The target is a type II RES/Xre toxin-antitoxin system antitoxin from Cyclobacteriaceae.

Target sequence: MEKALKPKKATTLKSVGFLDQPIDDFSIVLCAHKGIEVDWAFELADQLMIPYDEFSSLLQFSTKTLKNYQKEEKKLNPISSEQVLKLNKMRILGLKVFGTPQFFNNWLKKPAMGLDNEIPYALLQTSGGIDLIIEELESIAHGDFS

Starting minibinder sequence: SVIARFERLYRREQRRFNRGVRGVEDGTLSDAGFADVVSQVIDAVSDFLDANGFTDDESSDLISEALNS

Backbone model:
């Protein structure tokens, strides 16, 4: 029998109790207070196509620290949990606008006209920066250019 | 049922939160006043969930279901 490798198995965000559609700000506040599991956060990183080291750094952690949280079944603090939840809202909108994670990831890494030619990826480190991206994605999705 | 009571609480606190957001946007509520609203909303929901013995995972599912109601 082959040695069982335990590959990192993607858990859909739906199976951990979060929606595959944008959640409102009220629900983000409630869920952030409860705390987000690191497994969920790493699944989000996979869905955004962001390497774990970069994703951990966005949250102000090392990957080693987050893996220790997994072992201890420790949840993220409210500030980091809110950031993860906003990144998930951003992901859902980005998929709606661009169709695939790859196209959305490409957009995140190039200057965006609707963001004064800022690179959206550079805005991911703060809750306010993520809000700006969400507003831009909502604008694109609803055709506010007309 | 306890589920129905949660859904009623959720909608009540959602309205309270949304009024707070509008108050900040139109200048009738300070940032400190909104922080108080958020604290009160979190306390109300957390007190209900704790009093009824919901785990964190059950609470997450309950919030998800209320969003779809």
């Amino acid at each position: 029998m082959e040695k069982a490798l335990k590959p990192k198995k993607a858990t859909t965000l739906k199976s951990v109790g979060f929606l595959d559609q944008p959640i409102d700000d009220f629900s983000i506040v409630l869920c952030a207070h409860k705390g987000i599991e690191v497994d969920w956060a790493f699944e989000l990183a996979d869905q955004l196509m962001i390497p774990y080291d970069e994703f951990s750094s966005l949250l102000q952690f090392s990957t080693k620290t987050l893996k220790n949280y997994q072992k201890e079944e420790k949840k993220l603090n409210p500030i980091s949990s809110e950031q993860v939840l906003k990144l998930n809202k951003m992901r859902i909108l980005g998929l709606k606008v661009f169709g695939t994670p790859q196209f959305f990831n490409n957009w995140l890494k190039k200057p965006a006209m609707g963001l004064d030619n800022e690179i959206p990826y550079a805005l991911l480190q703060t809750s306010g920066g993520i809000d700006l991206i969400i507003e831009e994605l909502e604008s694109i999705a609803h055709g506010d250019f007309s | 049922s306890v589920i129905a009571r949660f859904e009623r609480l959720y909608r009540r606190e959602q309205r309270r939160f949304n009024r707070g957001v509008r108050g900040v946007e139109d200048g009738t509520l300070s940032d400190a006043g909104f922080a108080d609203v958020v604290s009160q909303v979190i306390d109300a929901v957390s007190d209900f969930l704790d009093a009824n013995g919901f785990t964190d995972d059950e609470s997450s599912d309950l919030i998800s279901e209320a969003l779809n109601s």

All structures and binding outcomes described here are computed predictions, and none comes from an assay.

The first step changes binder Ser64 to Ile, in helix 3, and the predicted binding outlook is positive. Serine has no lasting contact with the target, whereas isoleucine rests against target Gln21 and Cys31. A salt bridge also appears between binder Asp57 and target Lys75. The larger, nonpolar side chain probably covers surface that serine leaves open. This variant becomes the working design.

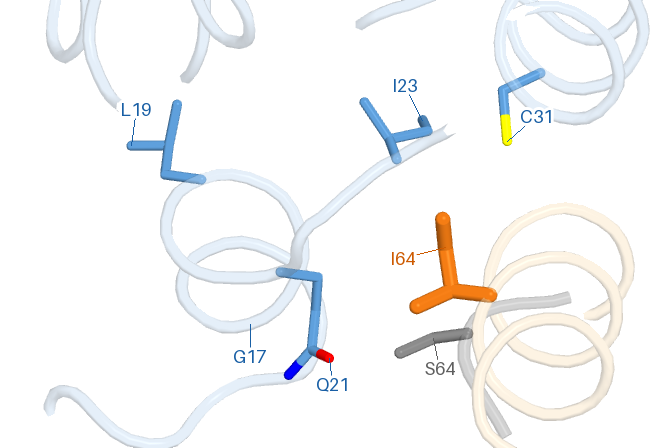
Binder Ser64 to Ile, with the old side chain in gray, the new one in orange, and target residues including Gln21, Ile23 and Cys31 in blue. The close-ups each come from a single predicted structure, whose polar contacts are dashed; the text goes by what most predictions agree on, which may be fewer bonds.

Relative to the working design, Leu49 to Phe in helix 2 is predicted to make a poorer binder. Leucine only grazes target Lys34, and phenylalanine finds no stable partner. Binder Ile63 also loses target Ser27, and binder Ile64 loses target Cys31, which suggests that the ring disturbs the seating of helix 3. Leu49 stays.

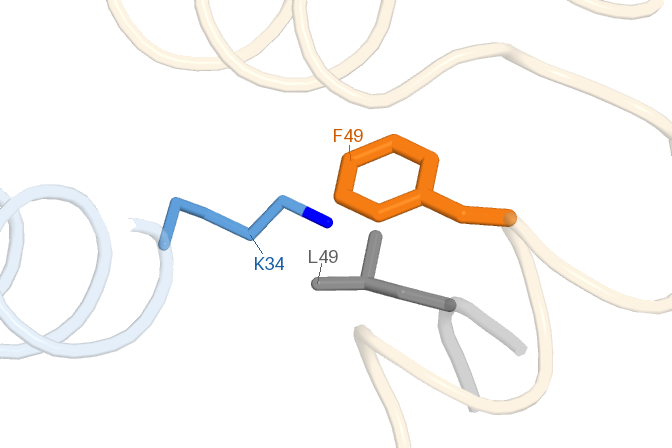
Binder Leu49 to Phe, shown with target Lys34.

The short version for Ile63 to Val, in binder helix 3: much worse predicted binding. Isoleucine lies against Ser27, Leu30 and Cys31 on a target helix, and with valine the binder cannot be placed reliably. Valine is just one carbon smaller, so the fit here seems to depend on isoleucine's full reach. The substitution is dropped.

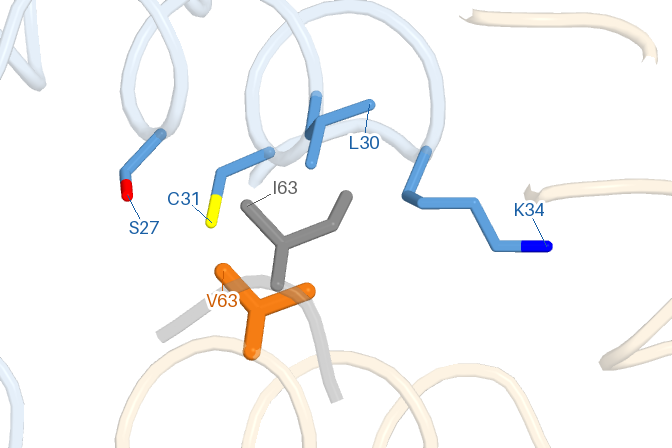
Binder Ile63 to Val, with target Ser27, Leu30, Cys31 and Lys34.

The next step pairs Val38 to Trp in binder helix 2 with Ile64 to Ser, and the computed outlook is strongly negative. Val38 sits at the fringe of target Val29, while Ile64 meets target Gln21 and Cys31. The variant has no dependable binding position. Serine gives back the earlier gain, but the starting design forms an interface with Ser64, so crowding by tryptophan plausibly adds to the damage. Neither substitution is kept.

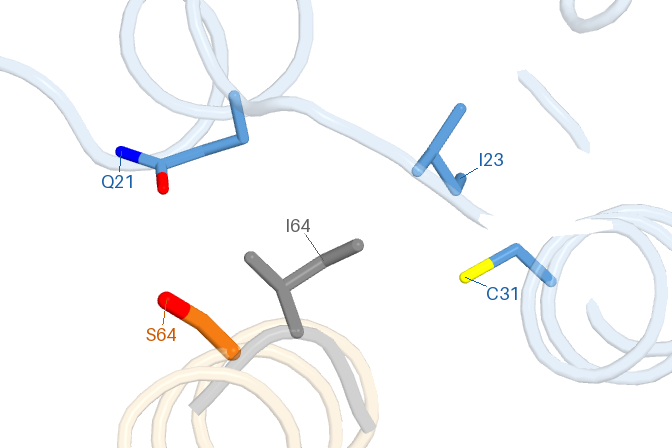
Binder Ile64 to Ser, overlaid on the working design's pose, with target Gln21, Ile23 and Cys31.

Compared with the working design, Val45 to Tyr in helix 2 is expected to give a far poorer binder. Valine makes a compact hydrophobic contact with target Leu30, and no convincing complex emerges with tyrosine. A long ring with a polar tip is probably too much for this space. Val45 is retained.

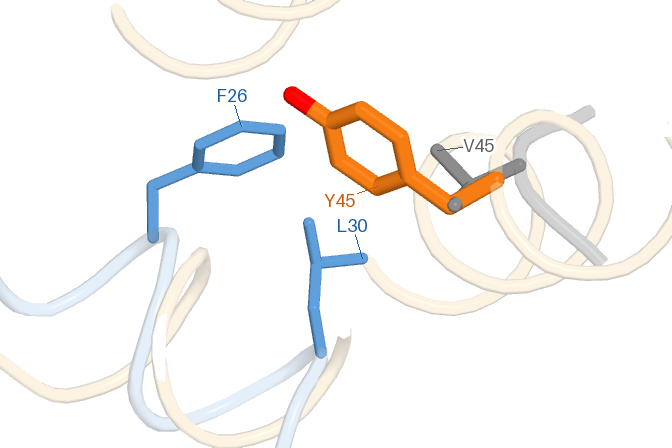
Binder Val45 to Tyr, overlaid on the working design's pose, with target Phe26 and Leu30.

For Ser60 to Glu in binder helix 3, the prediction in brief is worse binding. Serine lightly brushes target Cys31, Lys34 and Gly35, but glutamate settles against nothing, despite the nearby lysine. Binder Asp56 gains a salt bridge to target Lys75, binder Ile64 trades target Cys31 for Phe18, and binder Ser59 loses target Lys34. The site may be a poor home for a charged group, and the working design is unchanged.

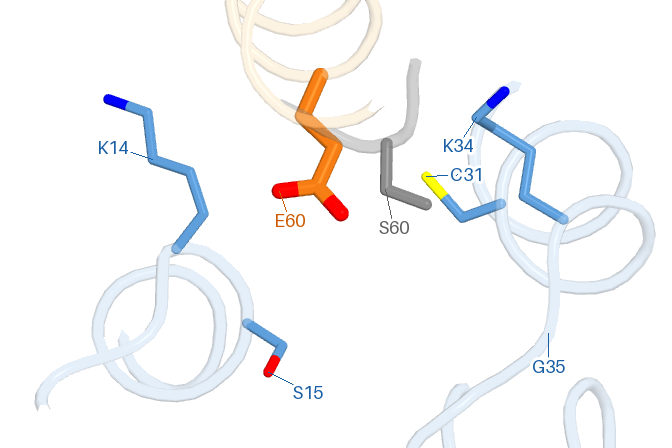
Binder Ser60 to Glu, with target residues including Cys31, Lys34 and Gly35.

Tyr10 to Val together with Gln14 to Val, both in binder helix 1, has a sharply negative predicted outlook. Tyr10 lies against target Phe26 and Leu30 and hydrogen bonds to target Ser27. Gln14 also touches target Phe26 and hydrogen bonds to target Asp24. With the valines, the binder's placement becomes uncertain. Short nonpolar side chains cannot supply those hydrogen bonds and probably cover less of the target, though the cost cannot be divided between them. Both are discarded.

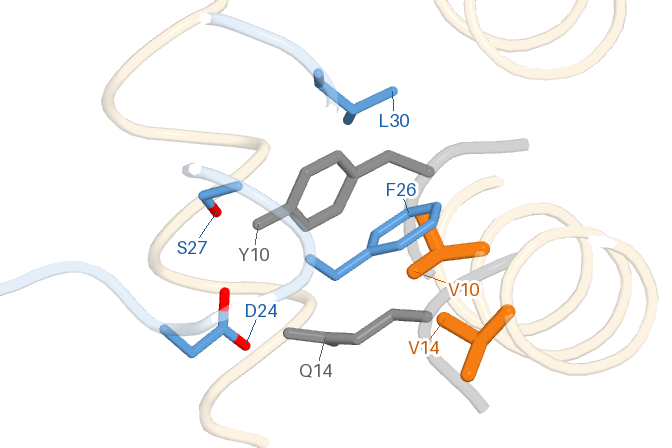
Binder Tyr10 to Val and Gln14 to Val, with target Asp24, Phe26, Ser27 and Leu30.

Against the working design, Ser60 to Ile is predicted to make a far better binder. Where serine only skims the surface, isoleucine nestles against target Phe18, Cys31 and Lys34. Binder Ile64 moves from target Cys31 to Phe18, and binder Asp56 loses its salt bridge to target Lys34. Taken with the glutamate result, this points to a hydrophobic patch that serine underfills and a carboxylate does not suit. Ile60 joins Ile64 in the working design.

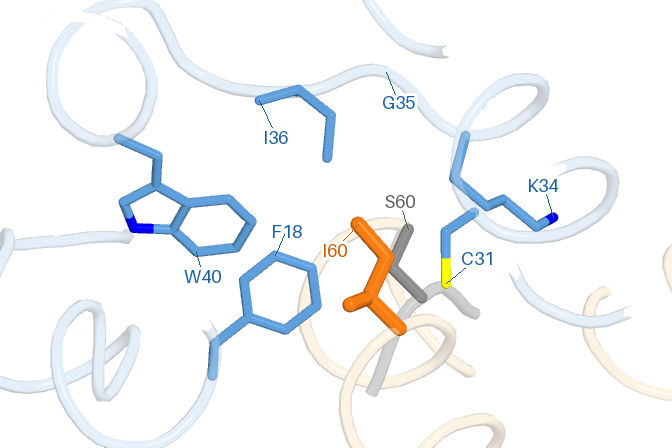
Binder Ser60 to Ile, with target residues including Phe18, Cys31 and Lys34.

The short version for Val41 to Thr in binder helix 2, combined with Ile63 to Arg: much weaker expected binding. Threonine keeps valine's contact with target Phe26. Arginine hydrogen bonds to target Ser27 but gives up isoleucine's packing against target Ser27, Leu30 and Cys31. The binder shifts, making new helix 2 contacts and losing the salt bridge from its Asp57 to target Lys75. Lost packing at position 63 would fit the earlier valine result, although this step does not isolate it. Neither substitution goes forward.

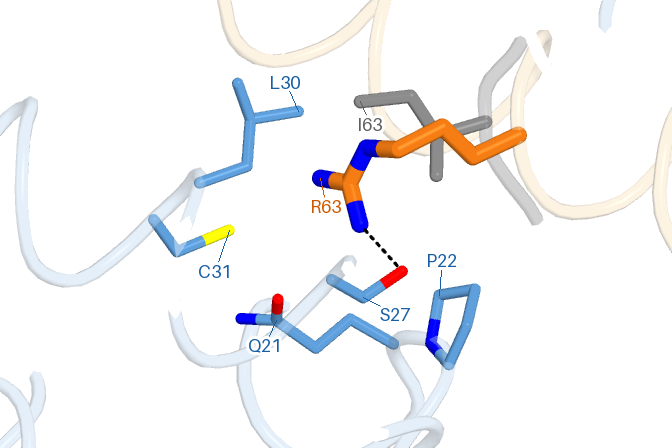
Binder Ile63 to Arg, with the old binder overlaid on the new pose and target residues including Ser27, Leu30 and Cys31.

For Asp56 to Glu in binder helix 3, the modelled binding outlook is neutral. Aspartate leans on target Lys34, while glutamate makes only glancing contact with target Lys34 and Lys75. The negative charge remains near both lysines, which may be why the added length matters little. The working design keeps Asp56.

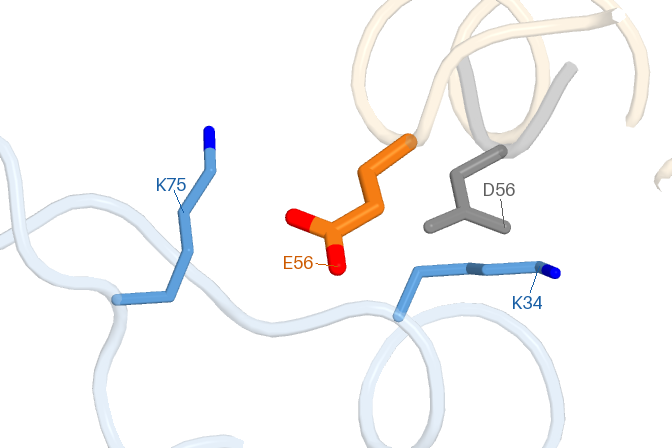
Binder Asp56 to Glu, with target Lys34 and Lys75.

Relative to the working design, Phe17 to Asp in helix 1 plus Leu49 to Lys gives a much poorer predicted binder. Phe17 spreads across target Asp25, Phe26 and Val29, whereas Leu49 hardly reaches target Lys34. The variant yields no trustworthy complex. Aspartate would replace an aromatic surface with a negative charge beside target Asp25, and lysine would put a positive charge near target Lys34. Either could contribute, and both are set aside.

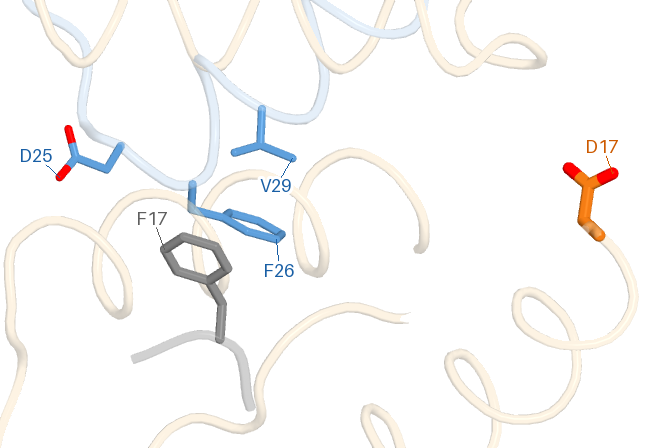
Binder Phe17 to Asp, overlaid on the working design's pose, with target Asp25, Phe26 and Val29.

In short, Glu13 to Val in binder helix 1, made with Ile64 to Thr, is expected to weaken binding greatly. Glu13 flanks target Phe26, and Ile64 now touches target Phe18, Gln21 and Ile23. After the change, no binding position is well supported. Both replacements are shorter, and threonine brings a hydroxyl to a largely nonpolar site, so lost packing at either position is plausible. The pair is dropped.

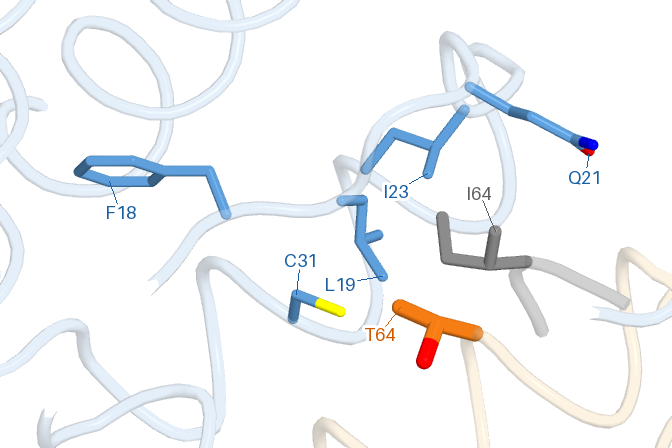
Binder Ile64 to Thr, with target residues including Phe18, Gln21 and Ile23.

The next step combines Tyr10 to Phe with Ser46 to Tyr in binder helix 2, and its predicted outlook is neutral. Phenylalanine keeps the ring contacts with target Phe26 and Leu30 but lacks the hydrogen bond to target Ser27. Ser46 only grazes target His33 and Lys34, whereas Tyr46 presses against both and against target Leu30, also hydrogen bonding to that leucine's backbone. Binder Asp56 gains a salt bridge to target Lys34, while binder Ser59 and Ile63 lose target Lys34 and Cys31, respectively. Gains and losses may cancel, and neither substitution is adopted.

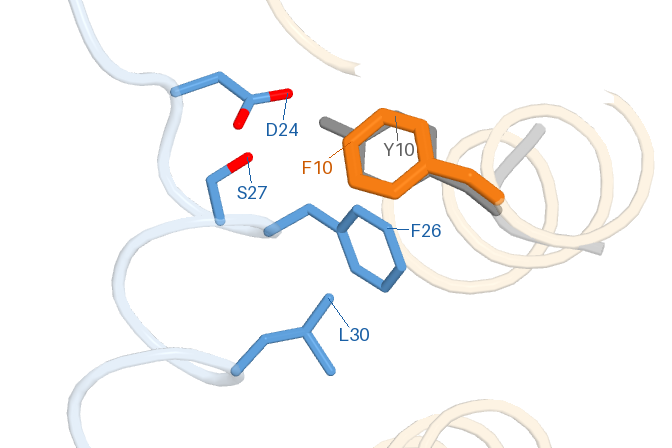
Binder Tyr10 to Phe, with target Asp24, Phe26, Ser27 and Leu30.

Beside the working design, Asn68 to Glu at the end of helix 3 is modelled as a roughly equivalent binder. Asparagine hydrogen bonds to target Gln21, and glutamate has no persistent contact. That bond seems to add little, perhaps because water can readily replace it. Asn68 stays.

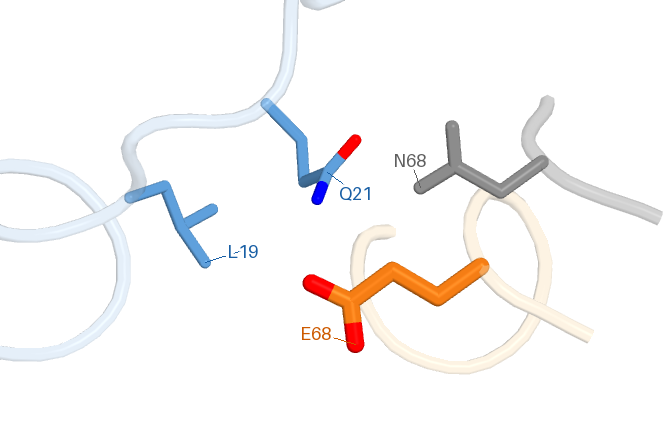
Binder Asn68 to Glu, with target Leu19 and Gln21.

The short version for binder Gln14 to Val with Phe17 to Lys: far worse computed binding. Both original residues touch target Phe26, with Gln14 also hydrogen bonding to target Asp24 and Phe17 covering target Asp25 and Val29. The variant cannot be positioned with any certainty. Lysine might complement those acidic residues, but apparently cannot make up for losing the ring and the amide together. The working design keeps both originals.

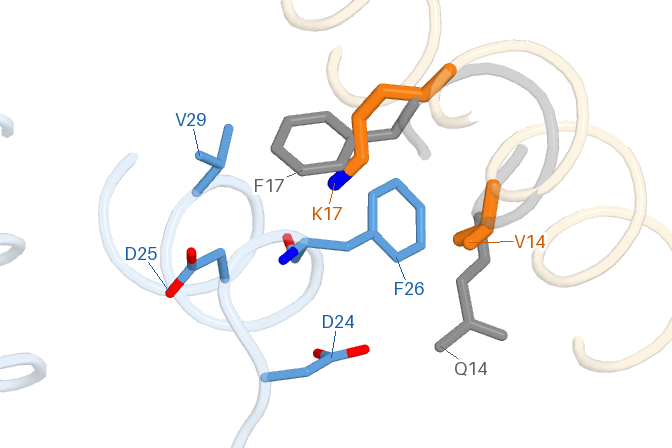
Binder Gln14 to Val and Phe17 to Lys, overlaid on the working design's pose, with target Asp24, Asp25, Phe26 and Val29.

For Ser59 to Tyr with Leu67 to Lys, both in binder helix 3, the predicted outlook is strongly negative. Tyrosine keeps serine's contact with target Lys34, reaches target Leu30 and hydrogen bonds to its backbone. Lysine keeps leucine's contact with target Ile23 and hydrogen bonds to the backbone of target Pro22. Binder Ile60 loses target Lys34, and binder Asp56 exchanges packing against that lysine for a salt bridge. These contacts do not explain so large a decline. Neither substitution is kept.

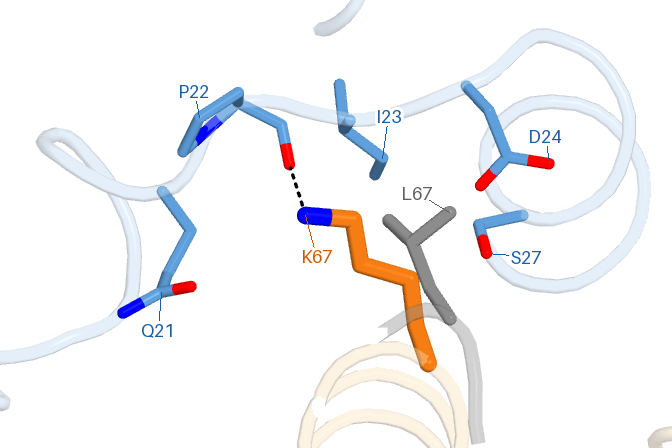
Binder Leu67 to Lys, with target residues including Pro22 and Ile23.

Relative to the working design, Asp57 to Leu with Leu67 to Asn, both in helix 3, is predicted to make a better binder. Asp57 forms a salt bridge with target Lys75 but also sits near the like charge of target Glu37, while Leu57 rests on target Thr11 instead. Asn67 keeps the contact with target Ile23, adds target Ser27 and hydrogen bonds to the backbone of target Asp24. Relief of repulsion, the new contacts or both may account for the gain. The two substitutions are carried forward together.

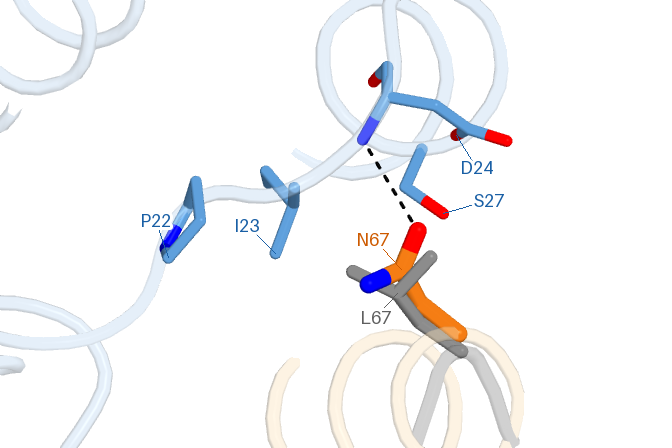
Binder Leu67 to Asn, with target Pro22, Ile23, Asp24 and Ser27.

That variant is the best design overall, with a confidently modelled interface and far better predicted binding than the start. It carries Asp57 to Leu, Ser60 to Ile, Ser64 to Ile and Leu67 to Asn, all in helix 3.

Final sequence: SVIARFERLYRREQRRFNRGVRGVEDGTLSDAGFADVVSQVIDAVSDFLDANGFTDLESIDLIIEANNS

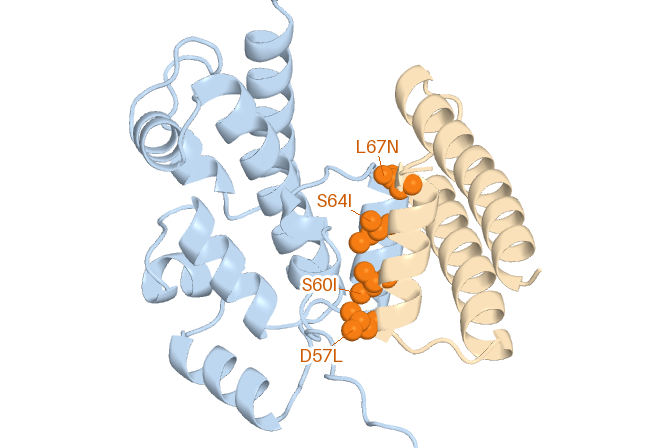
The whole final complex, with the target in pale blue, the binder in pale orange and the side chains that differ from the start as orange spheres.

The predictions favor a binder that covers target Phe26, Val29, Leu30 and Cys31 with closely fitted nonpolar side chains and extends that cover toward target Phe18 and Ile23. In binder helix 3, this means isoleucine at positions 60, 63 and 64, each supported by a single substitution. Leu57 and Asn67 are favored as a pair, while positions 56 and 68 tolerate glutamate without benefit.

In binder helix 1, the predictions favor an aromatic ring at position 10 and keeping Glu13, Gln14 and Phe17 around target Phe26, although that evidence comes entirely from paired substitutions. Helix 2 contributes through the compact aliphatic side chains of Val41, Ile42 and Val45.

The binder changes to avoid are large rings at positions 45 and 49, and probably 38, glutamate at 60, a shorter or probably a charged residue at 63, and small polar residues at 64. Tyr59 with Lys67 is also disfavored despite its added hydrogen bonds. On this target, the clearest predicted gains come from placing well-sized hydrophobic side chains where small polar ones make little contact.